Student: What are the two sequences?

Tutor: The target is an RNA polymerase sigma-70 region 2 domain-containing protein from an unclassified Thermotoga, possibly just one domain of it: MKSRTERNELFMKYIPLMRSTASRFWKKYKKKIMSYEDLYQTICYLFLYAYELWDPERGKFGPHLKNVLEYKLKAMMKGEKAPRSKEYPFSFLKPKYTLKEEVG

The starting design is a 73-residue minibinder: MKTKEEVLERFKKILSKDLDLGNIISHNLVKVIKKRYPDSSAEEIEIKLNKILERSKKTYEFLGLSDYSFSKQ

The predicted pose of the binder on its target:
């Protein structure tokens, strides 16, 4: 049965997975990502989302969390539903137009 | 102002008292910010944290997490 204490313990247990996921997506997509810390915060919200959807009778939390992180982040990166007029960009992604950066 | 030791003790207290996950997430995010910006003051880190939390409200809403209260604790 899910409890507040169990949720918090699972968060602490899976910090390495969340950091590993952040590092992989940062390295692959950093041109689109506002900052590493914005990406990591989104991953922490995805933990909470995964925990809310998790049915302990259907499987273990670890594989469930891994699948949610991969699926949701990839969908957000594709951007097929964001940047429409009624949808807003996710907080960890840069605005739709590219900011010009000074080349040193 | 809060010291690194005070922050760590508060984190341990949160874990031992079954407190809101939002506080745990914020503390973990502070550690990430400190690692990426090691020269930042505590005030600068707090400003960065607050900006990230404010930016992320729409993501929070998109994920259907509106029943969680992170900001009014």
């Amino acid at each position: 049965m899910k409890s507040r204490t169990e949720r918090n313990e699972l968060f602490m247990k899976y910090i390495p997975l969340m950091r590993s996921t952040a590092s992989r997506f940062w390295k692959k997509y950093k041109k689109k990502i506002m900052s590493y810390e914005d990406l990591y915060q989104t991953i922490c919200y995805l933990f909470l989302y995964a925990y809310e959807l998790w049915d302990p009778e259907r499987g273990k939390f670890g594989p469930h969390l891994k699948n949610v992180l991969e699926y949701k982040l990839k969908a957000m990166m594709k951007g097929e539903k964001a940047p429409r007029s009624k949808e807003y960009p996710f907080s960890f992604l840069k605005p739709k137009y590219t900011l010009k950066e000074e080349v040193g | 102002m809060k010291t690194k030791e005070e922050v760590l003790e508060r984190f341990k207290k949160i874990l031992s008292k079954d407190l809101d996950l939002g506080n745990i997430i914020s503390h973990n995010l502070v550690k990430v910010i400190k690692k990426r910006y090691p020269d930042s003051s505590a005030e600068e880190i707090e400003i960065k944290l607050n900006k990230i939390l404010e930016r992320s409200k729409k993501t929070y809403e998109f994920l259907g997490l509106s029943d969680y209260s992170f900001s009014k604790q």

Student: Where is the site?

Tutor: It is mostly helical. The target offers hydrophobic and aromatic residues such as F11, Y40, Y45 and L48, charged ones such as R7, R19, E37 and E52, and a loop bearing F90 and S91. Every structure here, and every gain, loss or tie, is a computational estimate rather than a measurement. Each trial mutates the baseline, the best binder so far.

Student: Would L21M make the binder better?

Tutor: Probably, yes, and it joins the baseline. In the loop before binder helix 2, methionine rests against the target's R7, F11 and L48, just as leucine does. Its flexibility may give a better fit, but the contacts don't explain the gain.

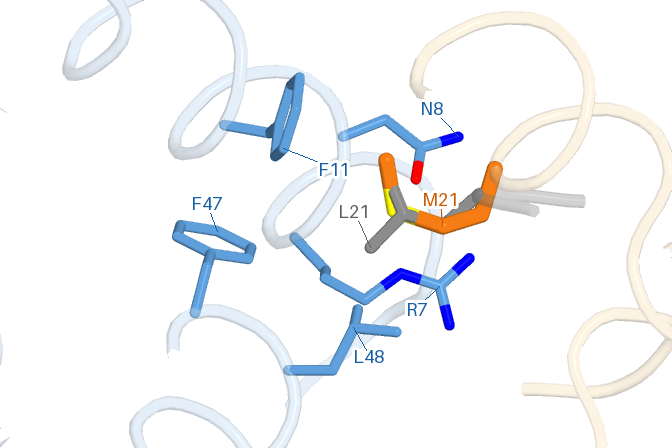
L21M beside target R7, F11 and L48, with the old side chain gray, the new one orange and target residues blue. Dashes in these pictures mark polar contacts in a single prediction; only those that persist from model to model count as bonds in the text.

Student: Is L65V a stronger binder than the baseline, or a weaker one?

Tutor: A weaker one, by prediction, so leucine stays. From the loop after binder helix 3, it lies against target Y45 and L48. Valine only grazes target E52 and is probably too short to reach that hydrophobic patch.

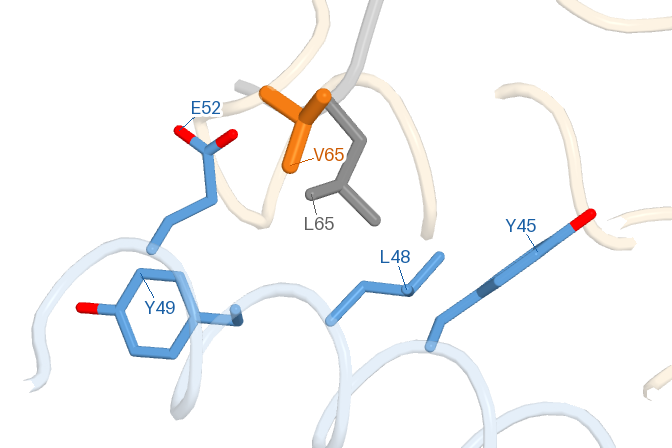
L65V with target Y45, L48, Y49 and E52.

Student: How would F70W change engagement with the target?

Tutor: Predicted engagement is about the same, so the baseline stands. In the binder's tail, phenylalanine touches target L48. Tryptophan also reaches target R7, to no evident benefit.

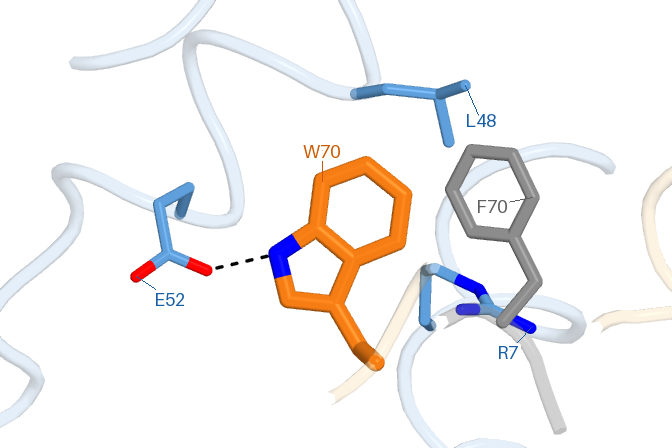
F70W with target R7, L48 and E52, the old binder laid onto the new pose.

Student: Is S56R enhancing, neutral or detrimental for affinity?

Tutor: Strongly detrimental in the prediction, and it is dropped. This helix 3 serine sits against target Y45 and hydrogen-bonds to it. Arginine loses that bond, hardly meeting target Q41 or Y45, and the binder shifts. The space probably cannot take so long a side chain.

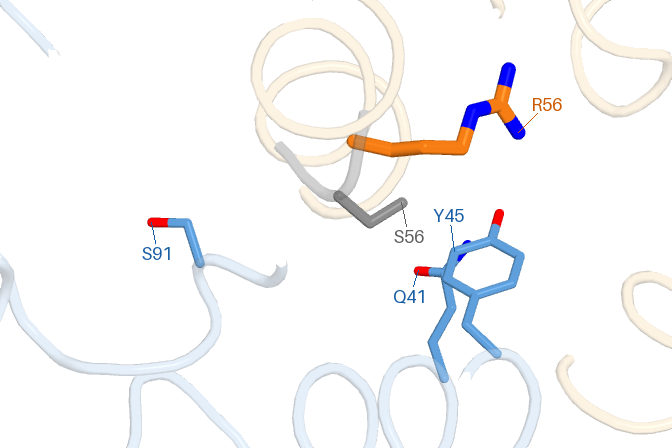
S56R with target Q41, Y45 and S91.

Student: Which direction does binding move with T59E?

Tutor: Downward, as modelled, so threonine stays. On helix 3, it hydrogen-bonds to target S91. Glutamate does too, while also bonding to target T42 and touching F90. The contacts don't explain the loss, though partly burying a charge could be costly.

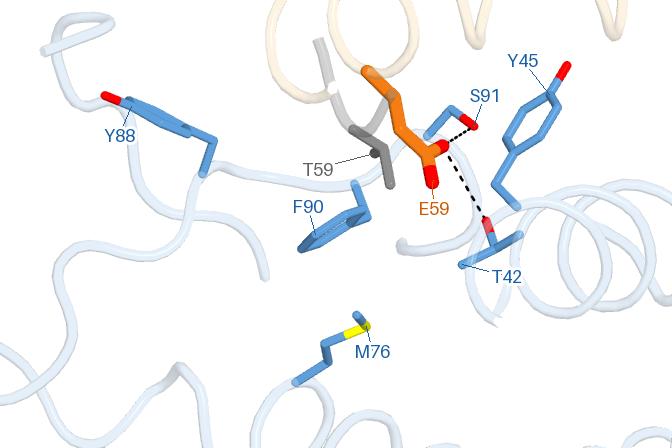
T59E with target T42, F90 and S91.

Student: Would T59F improve the binder?

Tutor: Probably not; it looks worse and is set aside. The ring meets target T42, Y45, L46 and M76 but gives up the S91 bond. The binder moves, parting its F62 from target F90 and its L63 from target L46. Both results suggest that position 59 suits a small, uncharged polar residue.

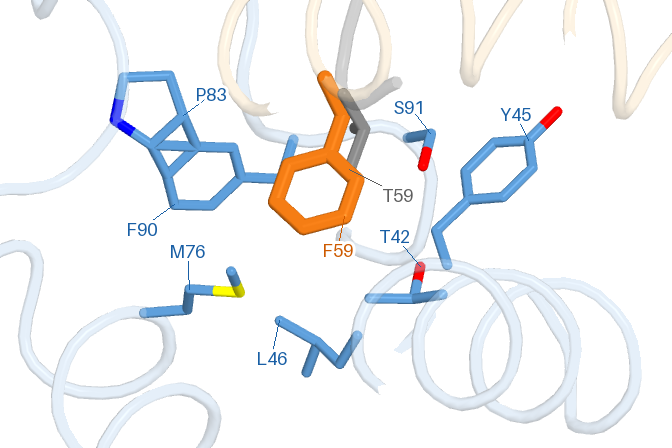
T59F with target T42, Y45, L46, M76 and S91.

Student: Do K58L and L65M together make a stronger binder or a weaker one?

Tutor: A weaker one is predicted, and neither is kept. On helix 3, leucine retains little of lysine's contact with target Y88, while M65 has no lasting contact to replace those with target Y45 and L48. The binder also repositions, and either mutation could be responsible.

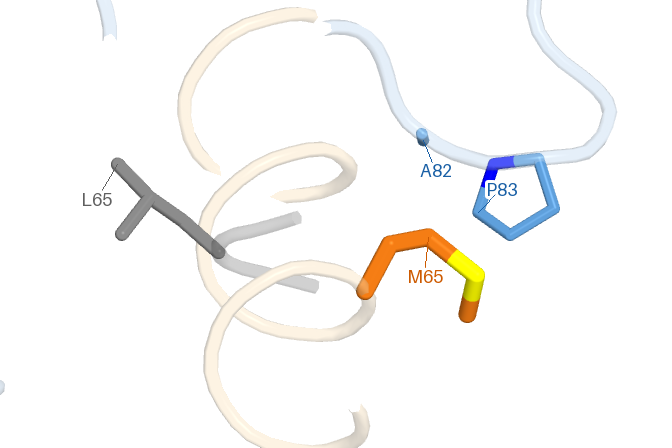
L65M with target A82 and P83, the old binder laid onto the new pose.

Student: How would I33E change engagement?

Tutor: It weakens predicted engagement, so isoleucine remains. This helix 2 position lies against target E37, and glutamate brings negative charges together there. Binder Y37 also loses its hydrogen bond and packing with that target residue. Repulsion is the likely cause.

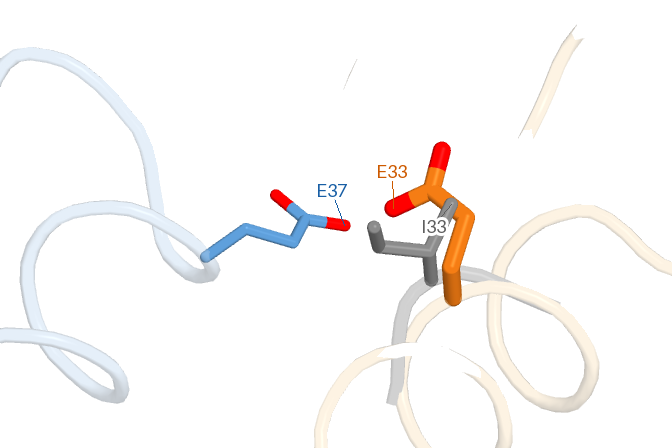
I33E with target E37.

Student: How would you classify the effect of N28D with L29V on affinity?

Tutor: Enhancing, by prediction, and both enter the baseline. On helix 2, aspartate keeps asparagine's hydrogen bond to target Y40 and contact with I15, loses target F11, and adds a salt bridge to target R19. Valine keeps leucine's contact with target Q41 and trades E37 for Y40. The charge pairing is a plausible reason, but neither mutation is tested alone.

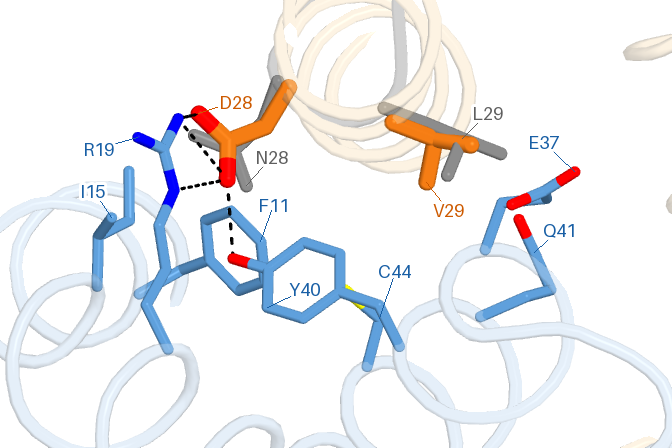
N28D and L29V with target I15, R19, E37, Y40 and Q41.

Student: Which way does binding move with S40A?

Tutor: Nowhere; predicted binding stays roughly flat, and serine is retained. In the loop between binder helices 2 and 3, neither residue makes lasting contact with the target, which probably explains the indifference.

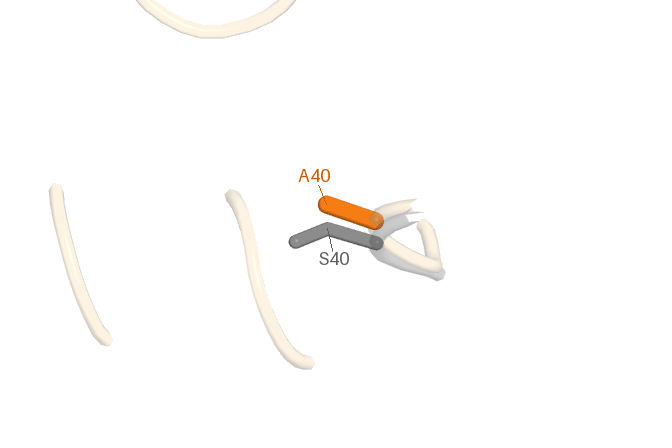
S40A, with no target residue near enough to draw.

Student: Would I24V with S56N make the binder better?

Tutor: Probably not; it looks worse, and both are dropped. On helix 2, the shorter valine keeps target F11 but loses N8. Asparagine still touches target Y45 and adds Q41, but hydrogen-bonds to target T42 and S91 instead of Y45. Thinner packing or the redirected bonding could be the cost.

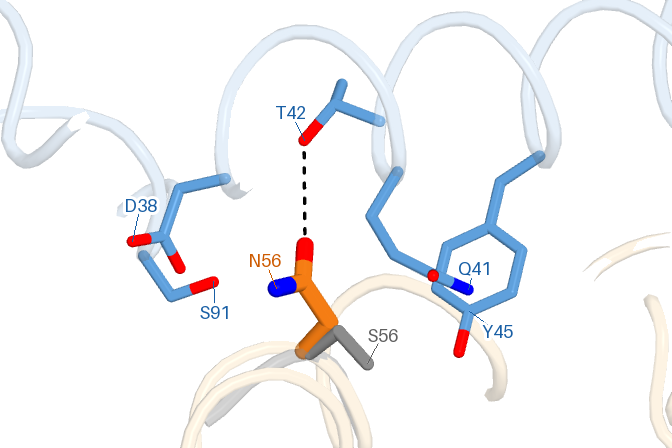
S56N with target Q41, T42, Y45 and S91.

Student: Is the variant with V32I and S56N stronger or weaker?

Tutor: Much weaker, as computed, so the baseline holds. On helix 2, isoleucine keeps valine's contacts with target Y36, E37 and Y40 but loses R19. Asparagine again swaps the target Y45 bond for one to T42, and binder T59 loses its bond to the backbone of target S91. Every replacement of S56 forfeits the Y45 bond, which suggests it matters, though S56N is never isolated.

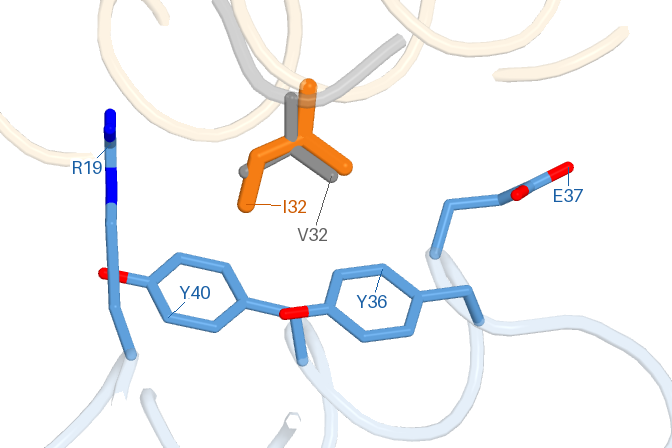
V32I with target R19, Y36, E37 and Y40.

Student: What would L63R do to engagement?

Tutor: It is predicted to weaken it, and leucine stays. Late in helix 3, leucine nestles among target Y45, L46, Y49 and M76. Arginine finds no stable partner, the binder shifts, and its S56 loses target Y45. That hydrophobic patch probably accommodates a charge poorly.

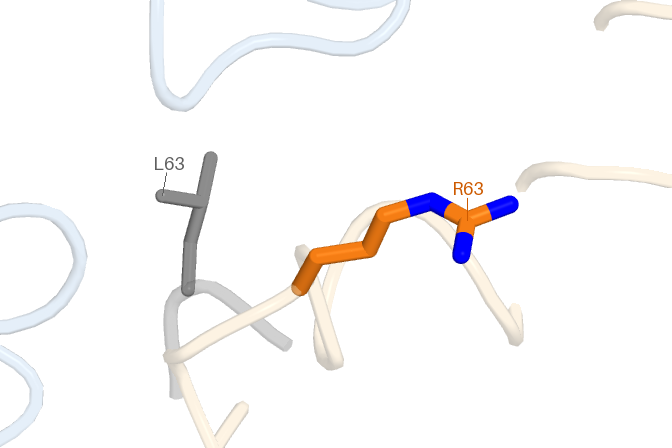
L63R, with the old binder laid onto the new pose and no target residue near enough to draw.

Student: Are L19M and Y60L together enhancing, neutral or detrimental?

Tutor: Strongly enhancing for predicted affinity, and both join the baseline. In the loop before helix 2, L19 has no consistent target contact, whereas methionine reaches target Y45. On helix 3, leucine lies against that same ring, as tyrosine does. Binder T59 now touches it too, although L65 lets go, and binder D20 gains a salt bridge to target R7. A better hydrophobic fit around Y45 may be the reason, but the credit cannot be divided.

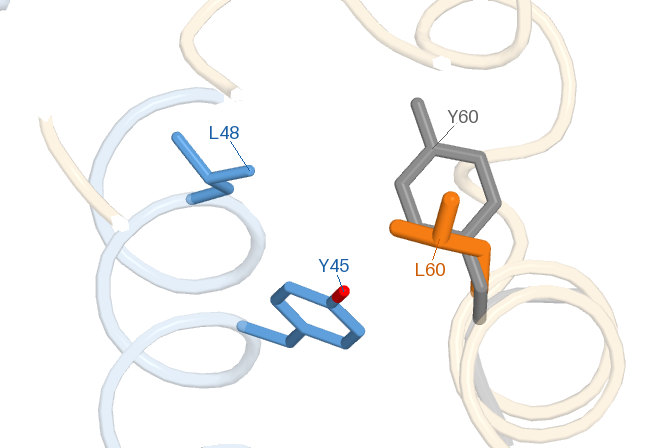
Y60L with target Y45 and L48.

Student: Which direction does binding take with F62K and Y68N?

Tutor: Sharply downward in the prediction, so neither is kept. On helix 3, lysine still touches target F90, as phenylalanine does. In the tail, tyrosine both contacts target L48 and hydrogen-bonds to R7 and E52, and asparagine sustains none of this. The binder shifts, its M19 leaves target Y45, and its D20 loses salt bridges to target R4 and R7. Losing the tyrosine's reach may matter, though F62K could contribute.

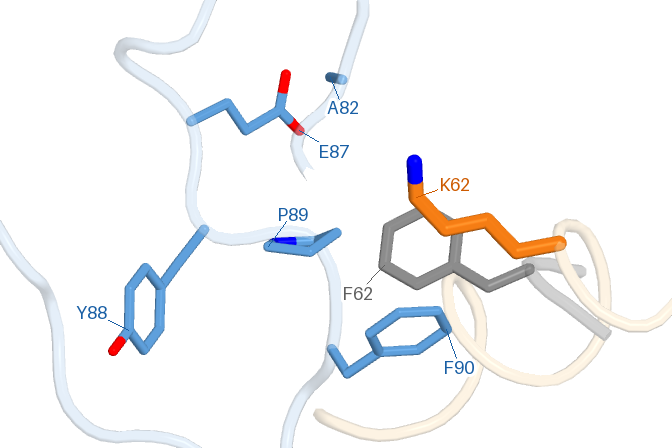
F62K with target Y88, P89 and F90.

Student: Would D28G with R36A improve the binder?

Tutor: Probably not; it looks far worse, and both are discarded. Glycine gives up the salt bridge to target R19, the hydrogen bond to Y40 and the contact with I15. Later in helix 2, alanine loses arginine's contact with target Y36. Both remove useful-looking side chains, and glycine may also loosen the helix.

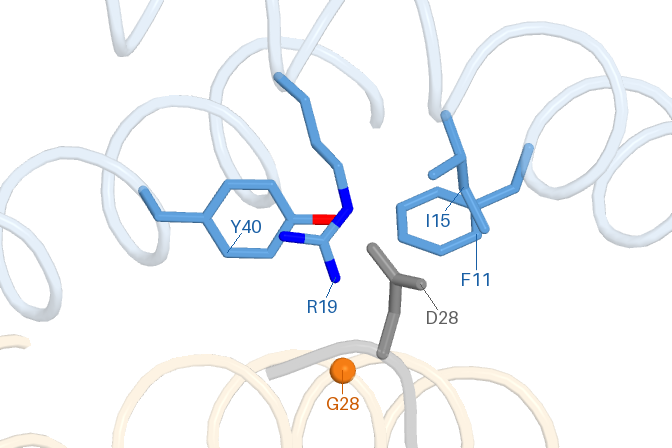
D28G with target I15, R19 and Y40.

Student: Do D20A and K48E give a stronger binder or a weaker one?

Tutor: A far weaker one is predicted, and the baseline stands. Binder D20, in the loop, forms salt bridges with target R4 and R7, and K48, on helix 3, forms one with target E37. Alanine removes one charge and glutamate reverses the other, which could spoil both pairings. The variant cannot be placed reliably on the target, so its contacts are unknown.

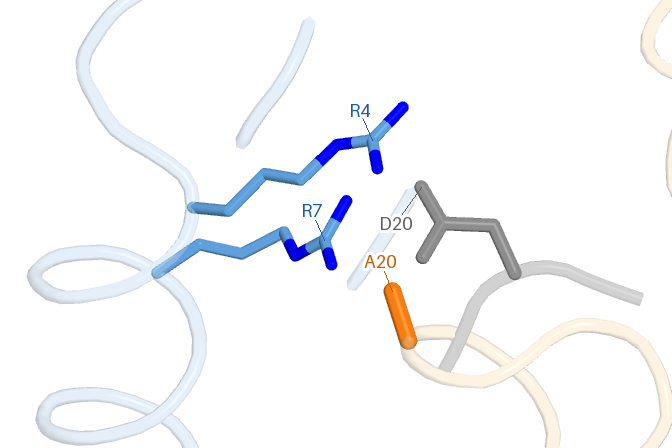
D20A with target R4 and R7, the variant laid onto the earlier design's pose.

Student: Which design is best overall?

Tutor: The one carrying L19M, L21M, N28D, L29V and Y60L, predicted to bind far better than the start, with a confidently modelled interface: MKTKEEVLERFKKILSKDMDMGNIISHDVVKVIKKRYPDSSAEEIEIKLNKILERSKKTLEFLGLSDYSFSKQ

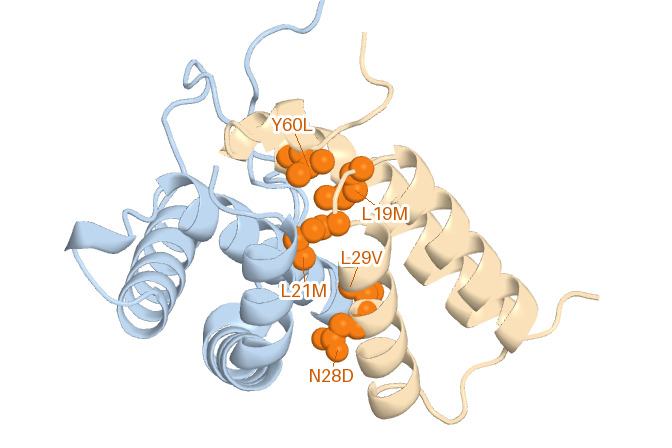
The whole final complex, target pale blue and binder pale orange, with side chains that differ from the start as orange spheres.

Student: So what does this target want from a binder?

Tutor: The predictions favor hydrophobic side chains around target Y45, L46, L48 and Y49, supplied by binder M19, L60, L63 and L65, and against target F11, supplied by binder M21, I24 and I25. Beside these, they favor small hydroxyl-bearing residues: binder S56 for target Y45 and binder T59 for target S91.

They also favor complementary partners around the rim, although this evidence comes from paired mutations: binder D20 for target R4 and R7, D28 for target R19 and Y40, K48 for target E37, and Y68 for target R7 and E52.

They argue against enlarging binder positions 56 and 59, shortening 65, placing arginine at 63, or putting an acid opposite target E37. Extra contacts alone do not promise better predicted binding.